# Side-chain changes in a nanobody designed against a Roseburia alpha-L-rhamnosidase C-terminal domain-containing protein

Target, a Roseburia alpha-L-rhamnosidase C-terminal domain-containing protein (possibly one domain of it): MDCAAGILVNDGKIVIAPQPDQRLGYLHTSYDSPYGKITSGWKYEKNRIVYTFEIPANMTATVRLEGCGPETLKSGSYERVVSL

Starting nanobody, numbered sequentially along the chain: QVQLVESGGGVVQPGRSLRLSCAASGSLYNIIMEGWYRQAPGKQRELVASIDHRNGYINYADSVKGRFTISRDNSKNTMYLQMNSLKPEDTAVYYCYAVQLKIDSSYEIYHKVYWGQGTQVTVSS

Folding the sequences together gives this model.
Amino acid sequence: MDCAAGILVNDGKIVIAPQPDQRLGYLHTSYDSPYGKITSGWKYEKNRIVYTFEIPANMTATVRLEGCGPETLKSGSYERVVSL
Amino acid sequence: QVQLVESGGGVVQPGRSLRLSCAASGSLYNIIMEGWYRQAPGKQRELVASIDHRNGYINYADSVKGRFTISRDNSKNTMYLQMNSLKPEDTAVYYCYAVQLKIDSSYEIYHKVYWGQGTQVTVSS
């Protein structure tokens, strides 16, 4: 399956479970879907990790951040900060 | 699961060239990015060069532009870093890395980062 060509989603629903890597330091990715472009990113800062998400219209995403319960997000742009 | 093995490091005089290799094996589907970082003694690991396979974009650190060239041989699953006009400041352990997009049957997506063990490059007179 070619991730650059787009991602099949289950009736407008997706689960995003980032796995940050401190040695890499940051990652920003995007995915094409039938509903539009989904973005997901993380960046290590001194005492925290900053996560970002963009969820297209008519989609919902469940985000699983380490140490947090799952959170369901409707379409929009989001930022979440997790202390280290 | 992906394994990365660097090779080609060594000791060379300033102005000379080296070519590093990063051989990949294992489950190589959906590798979306790969590249090279380096770490000199007492310094933080820094990006040297990367390839984004989704759009073909290649990025180089300013300090190596025009001297280093990243490339890939898909038939051998091997990435290369051609390092020309080496300077003492290029002395470091060089690490290759790869980013794999994981999508499981429950439509969960995430990225897993893999690192090689490193290969030493020393540039000294």
């Amino acid at each position: 399956m070619d991730c650059a060509a787009g991602i099949l989603v289950n009736d407008g629903k997706i689960v995003i479970a980032p796995q940050p890597d401190q040695r890499l330091g940051y990652l920003h990715t995007s995915y094409d879907s039938p509903y539009g472009k989904i973005t997901s990113g993380w960046k290590y800062e001194k005492n925290r990790i900053v996560y970002t998400f963009e969820i297209p219209a008519n989609m919902t995403a469940t985000v699983r951040l380490e140490g947090c319960g799952p959170e369901t997000l409707k379409s929009g742009s989001y930022e979440r900060v997790v202390s280290l | 699961q992906v394994q990365l093995v660097e090779s080609g490091g060594g000791v060379v005089q300033p102005g000379r060239s080296l070519r590093l290799s990063c051989a990949a094996s294992g489950s190589l589907y959906n590798i979306i990015m790969e590249g090279w970082y380096r770490q000199a003694p007492g310094k933080q690991r820094e990006l040297v060069a990367s390839i984004d396979h989704r759009n073909g974009y290649i990025n180089y650190a300013d300090s190596v532009k025009g001297r280093f060239t990243i490339s890939r041989d898909n038939s051998k699953n091997t990435m290369y870093l051609q390092m020309n006009s080496l300077k003492p400041e290029d002395t470091a352990v060089y690490y290759c890395y790869a980013v794999q997009l994981k999508i499981d049957s429950s439509y969960e997506i995430y990225h897993k980062v893999y690192w090689g063990q490193g290969t030493q490059v020393t540039v000294s007179s």

In the starting model, the binder's CDR3 paired its backbone with target Val15 and Ala17, and its side chains reached Ile7, Leu27, Tyr31 and Arg64. Binder framework residues Tyr37, Arg45 and Trp115 met the target loop spanning Asp21 to Leu24. Every structure and binding outcome here was computed, and none was measured. Each mutant was built on, and compared with, the best design up to that point, called the working design.

## CDR3 and its flanking residues

The first mutant was M33W+Y107Q. Binder Met33 grazed target Leu27, while Tyr107 lay against Leu8 and Asn10 and made a backbone hydrogen bond with Val15. The predicted verdict was impaired binding. No reliable complex emerged, and the effect of a bulky tryptophan could not be separated from loss of the tyrosine ring.

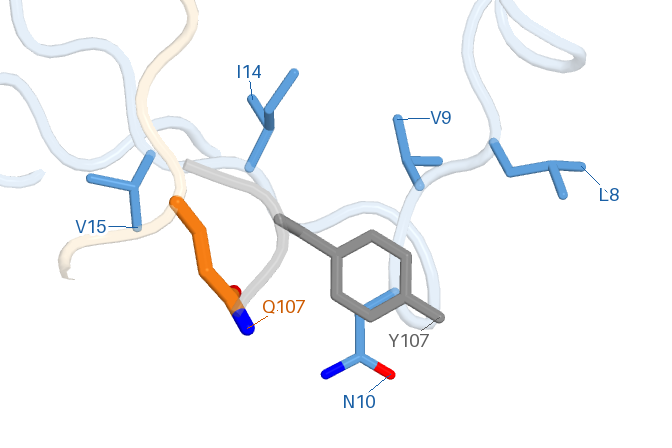
Y107Q overlaid on the earlier pose near Leu8, Asn10 and Val15, with the old side chain gray, the new one orange and target residues blue. Only one of the repeated predictions is pictured each time, with dashes for its possible hydrogen bonds; the text follows the consensus of the predictions, so the two can differ.

E108P replaced a binder glutamate that touched target Val15 and formed a salt bridge with Arg64. The mutant looked like a step backward in the prediction, and its placement was uncertain. Proline lacks an amide hydrogen and restricts the backbone, which may have disturbed the neighboring strand pairing.

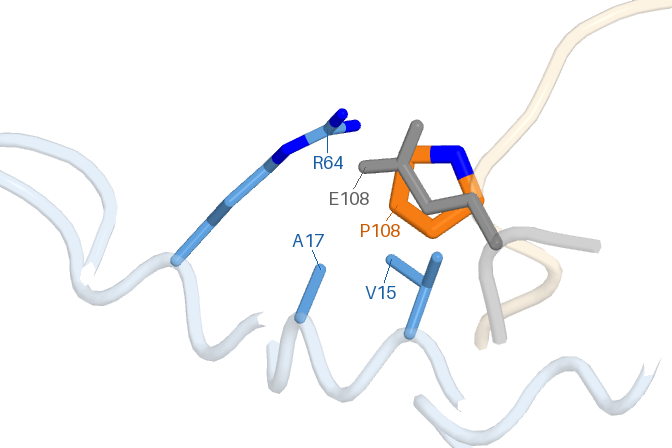
E108P with target Val15, Ala17 and Arg64.

Y107G removed the binder side chain that rested on target Leu8 and Asn10. The change weakened predicted binding and left no dependable pose. In this background, the ring may have helped to seat the loop.

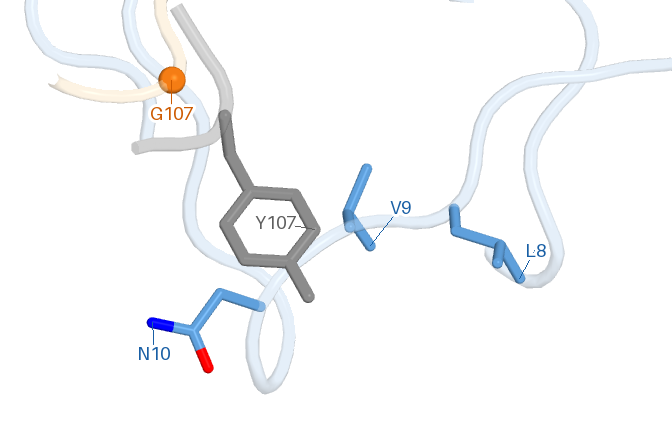
Y107G superposed on the earlier pose beside target Leu8, Val9 and Asn10.

V113T placed a hydroxyl on a binder residue that contacted target Asp21 and Leu24. Modelled binding worsened, without a well-defined complex. Threonine is about the size of valine, so polarity beside the leucine was the likelier cost.

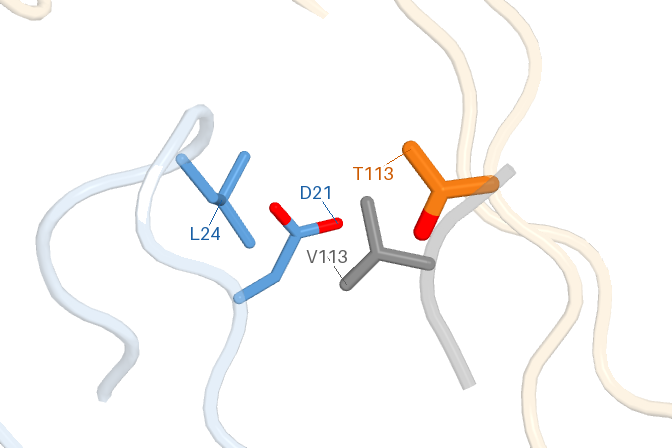
V113T with target Asp21 and Leu24.

Y97H altered another binder contact with target Leu24, at the base of CDR3. With histidine in place, the target was predicted to be engaged less well than by the working design. The pose was unresolved, perhaps because the smaller, more polar ring covered the leucine poorly.

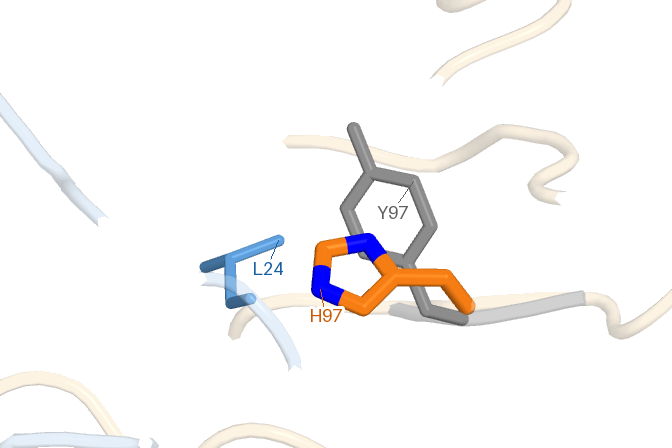
Y97H overlaid on the earlier pose at target Leu24.

In I32R+Y107W+Y110F, the original binder residues lay, respectively, at the edge of target Thr29, against Leu8 and Asn10, and against Gln19. The computed verdict was impairment. No trustworthy pose was found, so retaining aromatic rings at 107 and 110 had not sufficed in this combination.

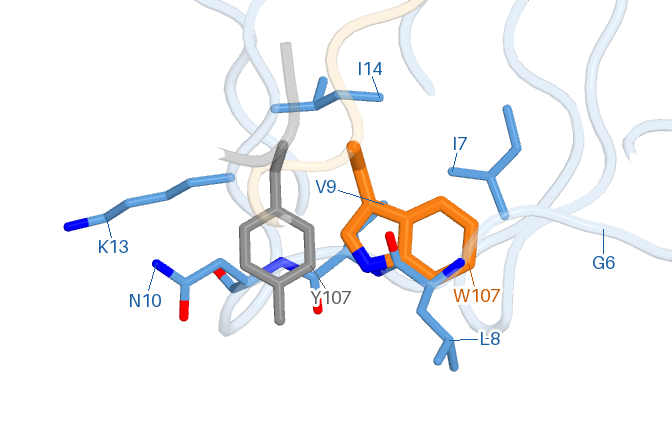
Y107W superposed on the earlier pose near target Leu8, Asn10 and Ile14.

R54H+L101I+Y107T changed the binder's Arg54, which skimmed target His28 to Ser30, Leu101, which leaned on Tyr31, and Tyr107 beside Leu8 and Asn10. This mutant appeared to be a setback in the model and could not be placed with confidence. Two new beta-branched residues might have strained CDR3, but no single change was isolated.

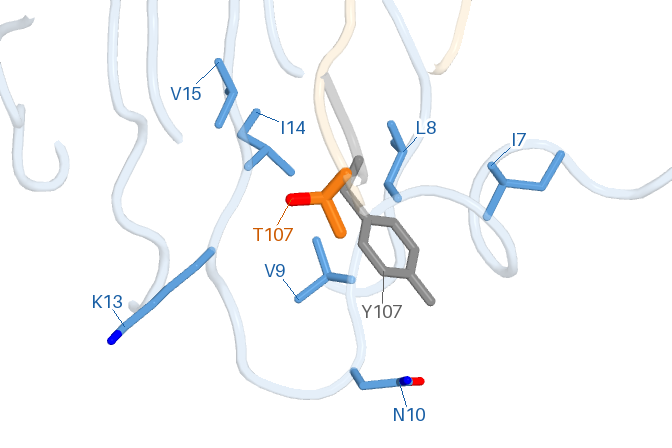
Y107T with target Leu8, Asn10, Ile14 and Val15.

## The strand pairing and the Leu24 patch

Y110N shortened the binder side chain lying against target Gln19. It strengthened predicted binding and gave the new working design. Asn110 contacted both Ala17 and Gln19, and binder Arg45 gained a hydrogen bond to the backbone of target Arg23. A small polar residue may have let this version of the loop settle closer.

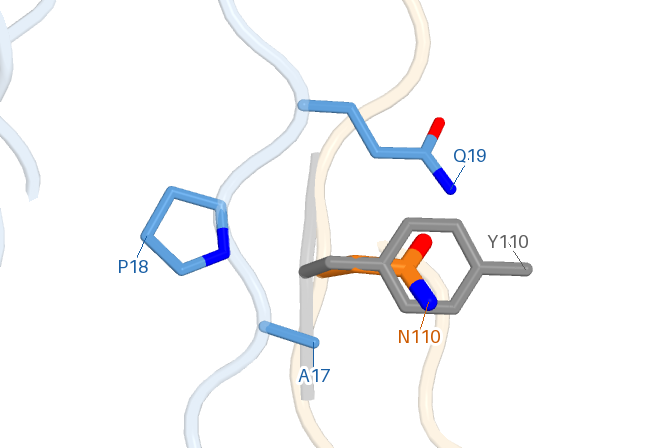
Y110N with target Ala17, Pro18 and Gln19.

Y97D+K112V replaced the binder tyrosine on target Leu24 and a lysine that only brushed Gln19. Predicted binding worsened sharply, with no credible pose. A carboxylate beside the leucine was a plausible cause, although K112V could have contributed.

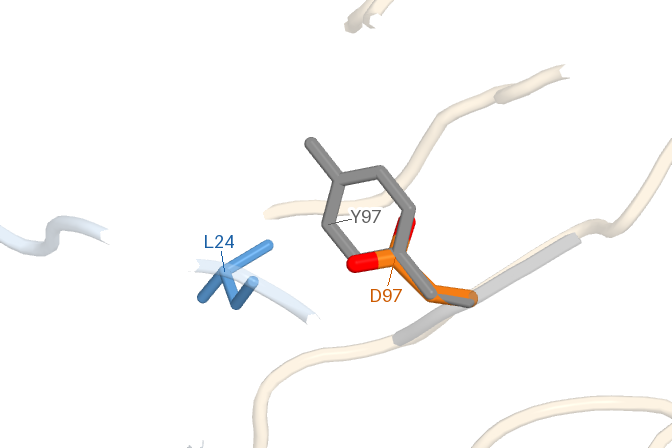
Y97D overlaid on the earlier pose at target Leu24.

E108A truncated the binder glutamate that touched target Val15 and paired with Arg64. With alanine in place, the modelled binder engaged the target better, and the change was carried forward. Ala108 still touched Val15, but the salt bridge was gone, as were the contacts of binder Val99 with Leu27, Leu101 with Tyr31 and Tyr107 with Leu8. These losses did not explain the gain, though they suggested that the salt bridge was dispensable.

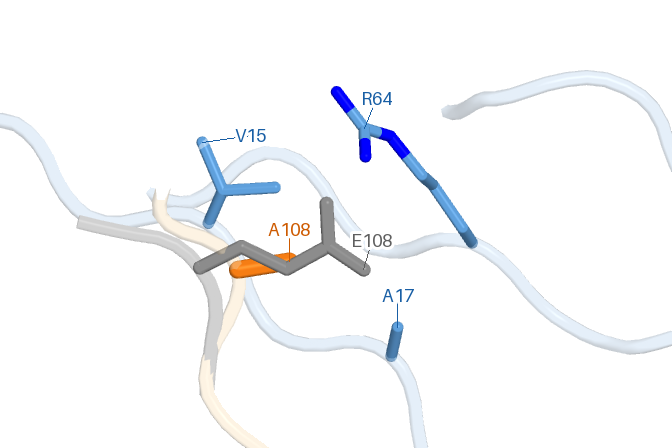
E108A with target Val15, Ala17 and Arg64.

The next mutant was M33L+I109A+N110Y. In the binder, Met33 was marginal to target Leu27 and Asn110 touched Gln19, while Ile109 nestled against Leu8, Ile14 and Tyr31 and paired its backbone with Val15 and Ala17. The predicted verdict was severe impairment. No reliable pose remained to show which change, or which combination, was responsible.

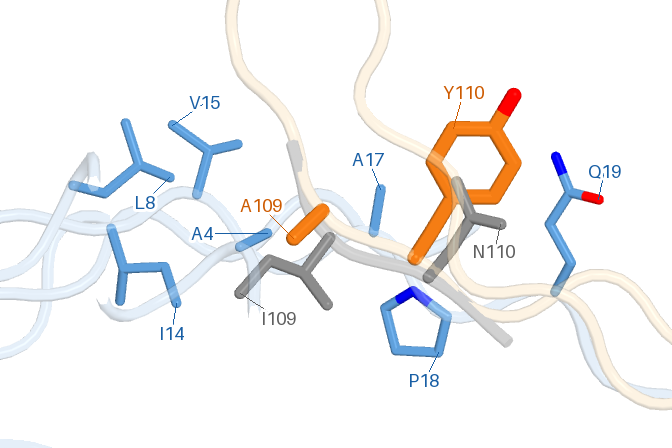
I109A and N110Y with target Leu8, Ile14, Val15, Ala17 and Gln19.

H111L exchanged the binder histidine that lay across target Leu27 and Thr29. In the prediction it looked like a large step backward, and the binding mode was undefined. The flat, polar ring probably suited this partly polar surface better than a branched aliphatic chain.

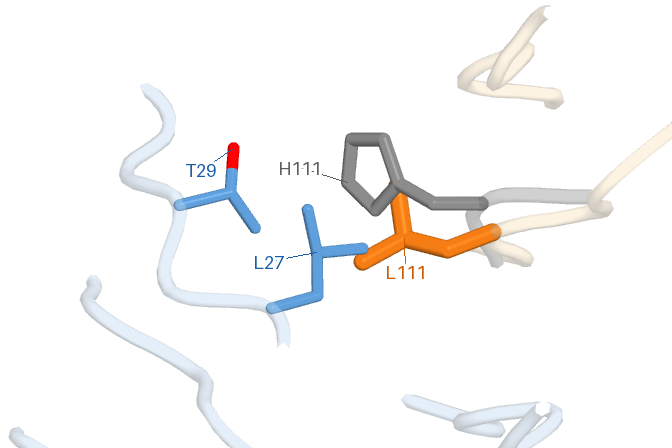
H111L with target Leu27 and Thr29.

D104R+Y107M+N110D changed binder residues that made glancing contact with target Arg64 (Asp104) and with Leu8 and Val15 (Tyr107), along with Asn110 on Gln19. The combination greatly weakened predicted binding and yielded no convincing complex. Arg104 may have been repelled by Arg64, but this was not tested alone.

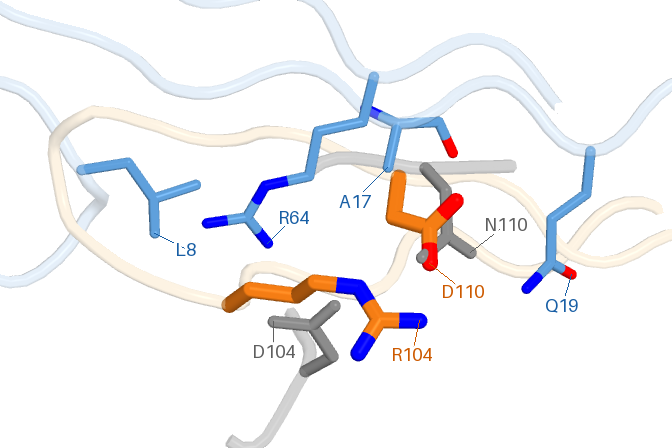
D104R and N110D superposed on the earlier pose near target Ala17, Gln19 and Arg64.

Y97M+I103F altered the binder's contacts with target Leu24 and Leu8, respectively. Computed binding deteriorated markedly, and the pose was uncertain. Methionine may have been too flexible to replace the tyrosine ring, or phenylalanine too large at 103.

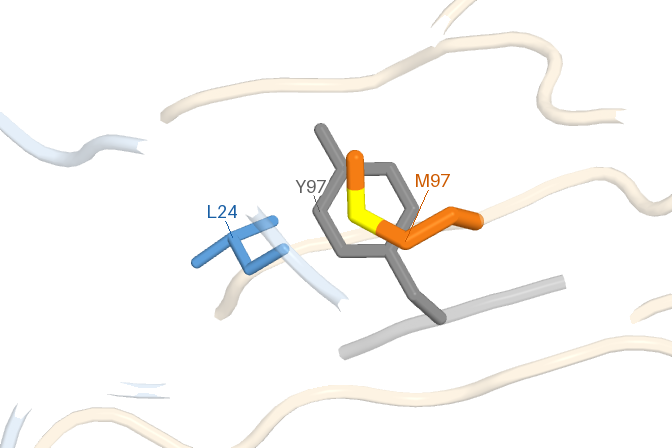
Y97M with target Leu24.

## CDR3 positions 106 to 110 and the other loops

H53M+Y107G+I109A combined a change at binder His53, which had no persistent target contact, with two truncations. Tyr107 by then only grazed target Leu8 and Val15, whereas Ile109 contacted Leu8, Ile14 and Tyr31. With these changes, the target was predicted to be engaged better, and the mutant became the working design.

Met53 made no steady contact, and Gly107 brushed Val15. Ala109 kept the backbone bonds to Val15 and Ala17 and still touched Tyr31. Binder Leu101 regained Tyr31, and Asn110 reached Pro18. Both truncations had appeared in poorer mutants, so their effect apparently depended on context. Together they may have eased the loop's fit along the strand, although none of the three changes was isolated here.

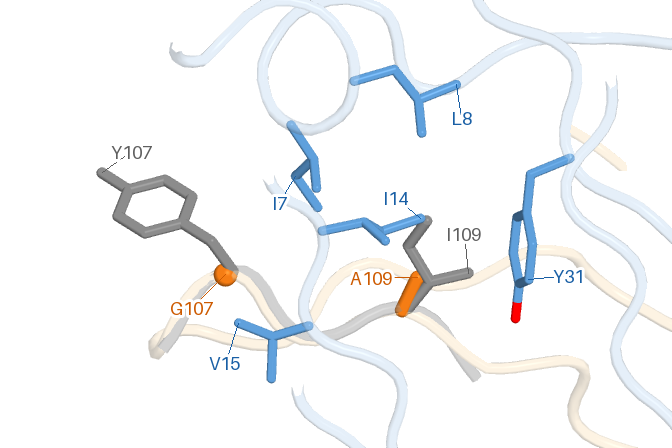
Y107G and I109A with target Leu8, Ile14, Val15 and Tyr31.

I32T+N110Y replaced binder Ile32, at the margin of target Thr29, and Asn110, which touched Pro18 and Gln19 and hydrogen-bonded to the Ala17 backbone. The modelled verdict was improvement, and both changes were kept. Thr32 had no lasting contact, and the restored Tyr110 touched only Gln19, so the contacts did not account for the gain. The trimmed loop may have accommodated tyrosine better, or Thr32 may have helped indirectly.

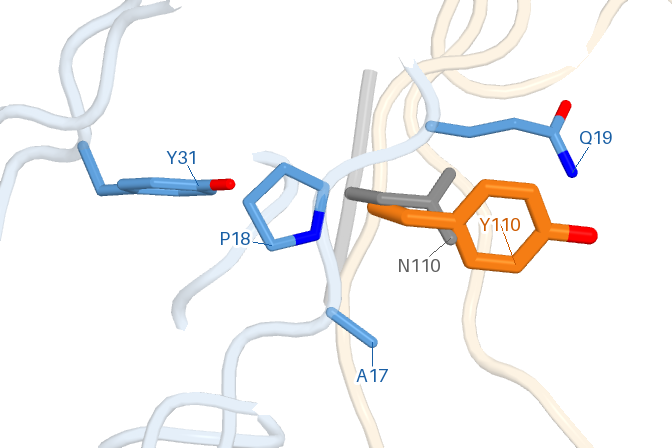
N110Y with target Ala17, Pro18, Gln19 and Tyr31.

N55D+A108D+Y110W changed binder Asn55, which had no steady contact, Ala108 on target Val15 and Tyr110 on Gln19. The prediction showed a major step backward, with no secure pose. A short carboxylate against Val15 or a larger ring at 110 could each have been unfavorable.

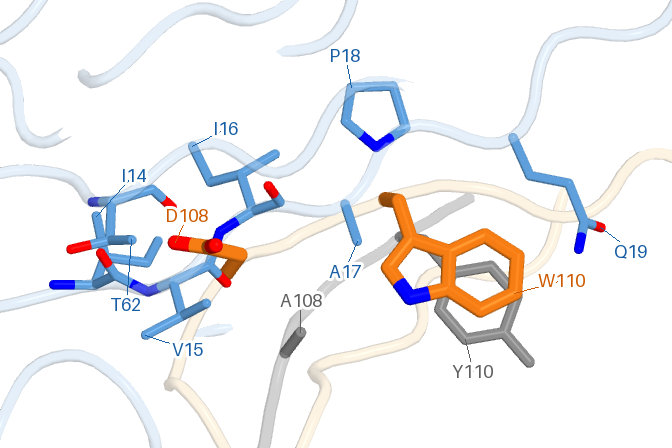
A108D and Y110W overlaid on the earlier pose near target Val15, Ala17 and Gln19.

Y97E+A108F+Y110R replaced the binder residues resting on target Leu24, Val15 and Gln19, respectively. It strongly weakened computed binding, and the binder could not be positioned reliably. Charge beside Leu24 and bulk at 108 were possible causes that could not be separated from Y110R.

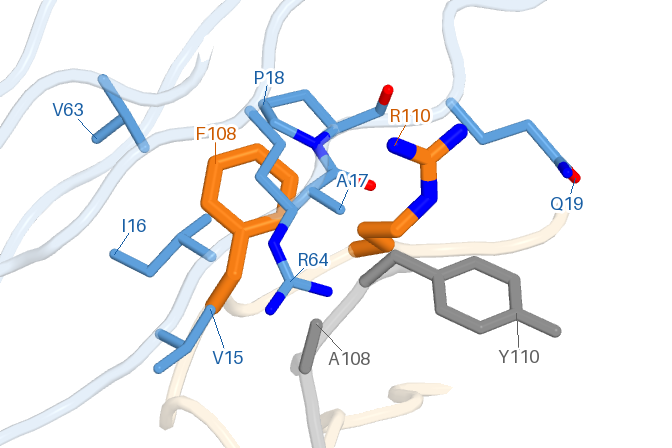
A108F and Y110R superposed on the earlier pose near target Val15, Gln19 and Arg64.

S106T added a methyl group to a binder serine that hydrogen-bonded to target Arg64. Predicted binding held about level, and the working design kept its serine. Thr106 made the same bond, suggesting that the hydroxyl mattered more than the methyl.

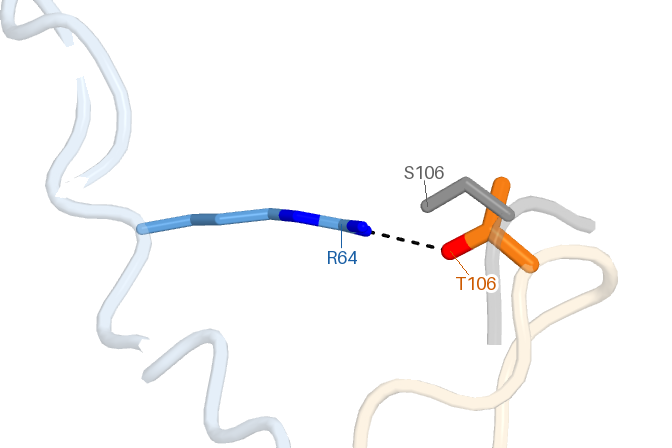
S106T with target Arg64.

## The whole interface

The best design carried I32T+H53M+Y107G+E108A+I109A. It had a confidently modelled interface and was predicted to bind far better than the starting nanobody.

Final sequence: QVQLVESGGGVVQPGRSLRLSCAASGSLYNITMEGWYRQAPGKQRELVASIDMRNGYINYADSVKGRFTISRDNSKNTMYLQMNSLKPEDTAVYYCYAVQLKIDSSGAAYHKVYWGQGTQVTVSS

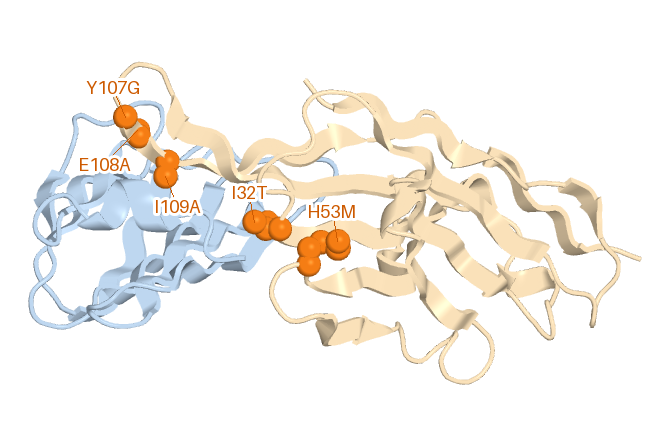
The final complex, with the target pale blue, the binder pale orange and side chains that differ from the start as orange spheres.

The predictions favored a CDR3 whose backbone paired with target Val15 and Ala17 through position 109, with small residues at 107 to 109 in the final context. Binder position 110, against Gln19, accepted tyrosine or asparagine depending on the background. Target Arg64 was served by a serine or threonine hydroxyl at 106, without a salt bridge from 108.

Target Leu24 was best covered by binder Tyr37, Tyr97, Val113 and Trp115, with Trp115 also hydrogen-bonding to Asp21. Aliphatic binder residues Val99, Leu101 and Ile103 met Leu27, Tyr31 and Ile7, respectively. His111 spanned Leu27, Thr29 and Tyr31 and hydrogen-bonded to the last. Binder Arg45 bonded to the Arg23 backbone despite their like charges, and Arg54 bonded to Ser30.

The predictions disfavored proline at 108, leucine at 111, threonine at 113 and every mutant that replaced Tyr97. Aspartate or phenylalanine at 108 also fared poorly, though only in combination with other changes. Truncations at 107 and 109 were favored only when made together, in a background that also carried Met53, Ala108 and Asn110.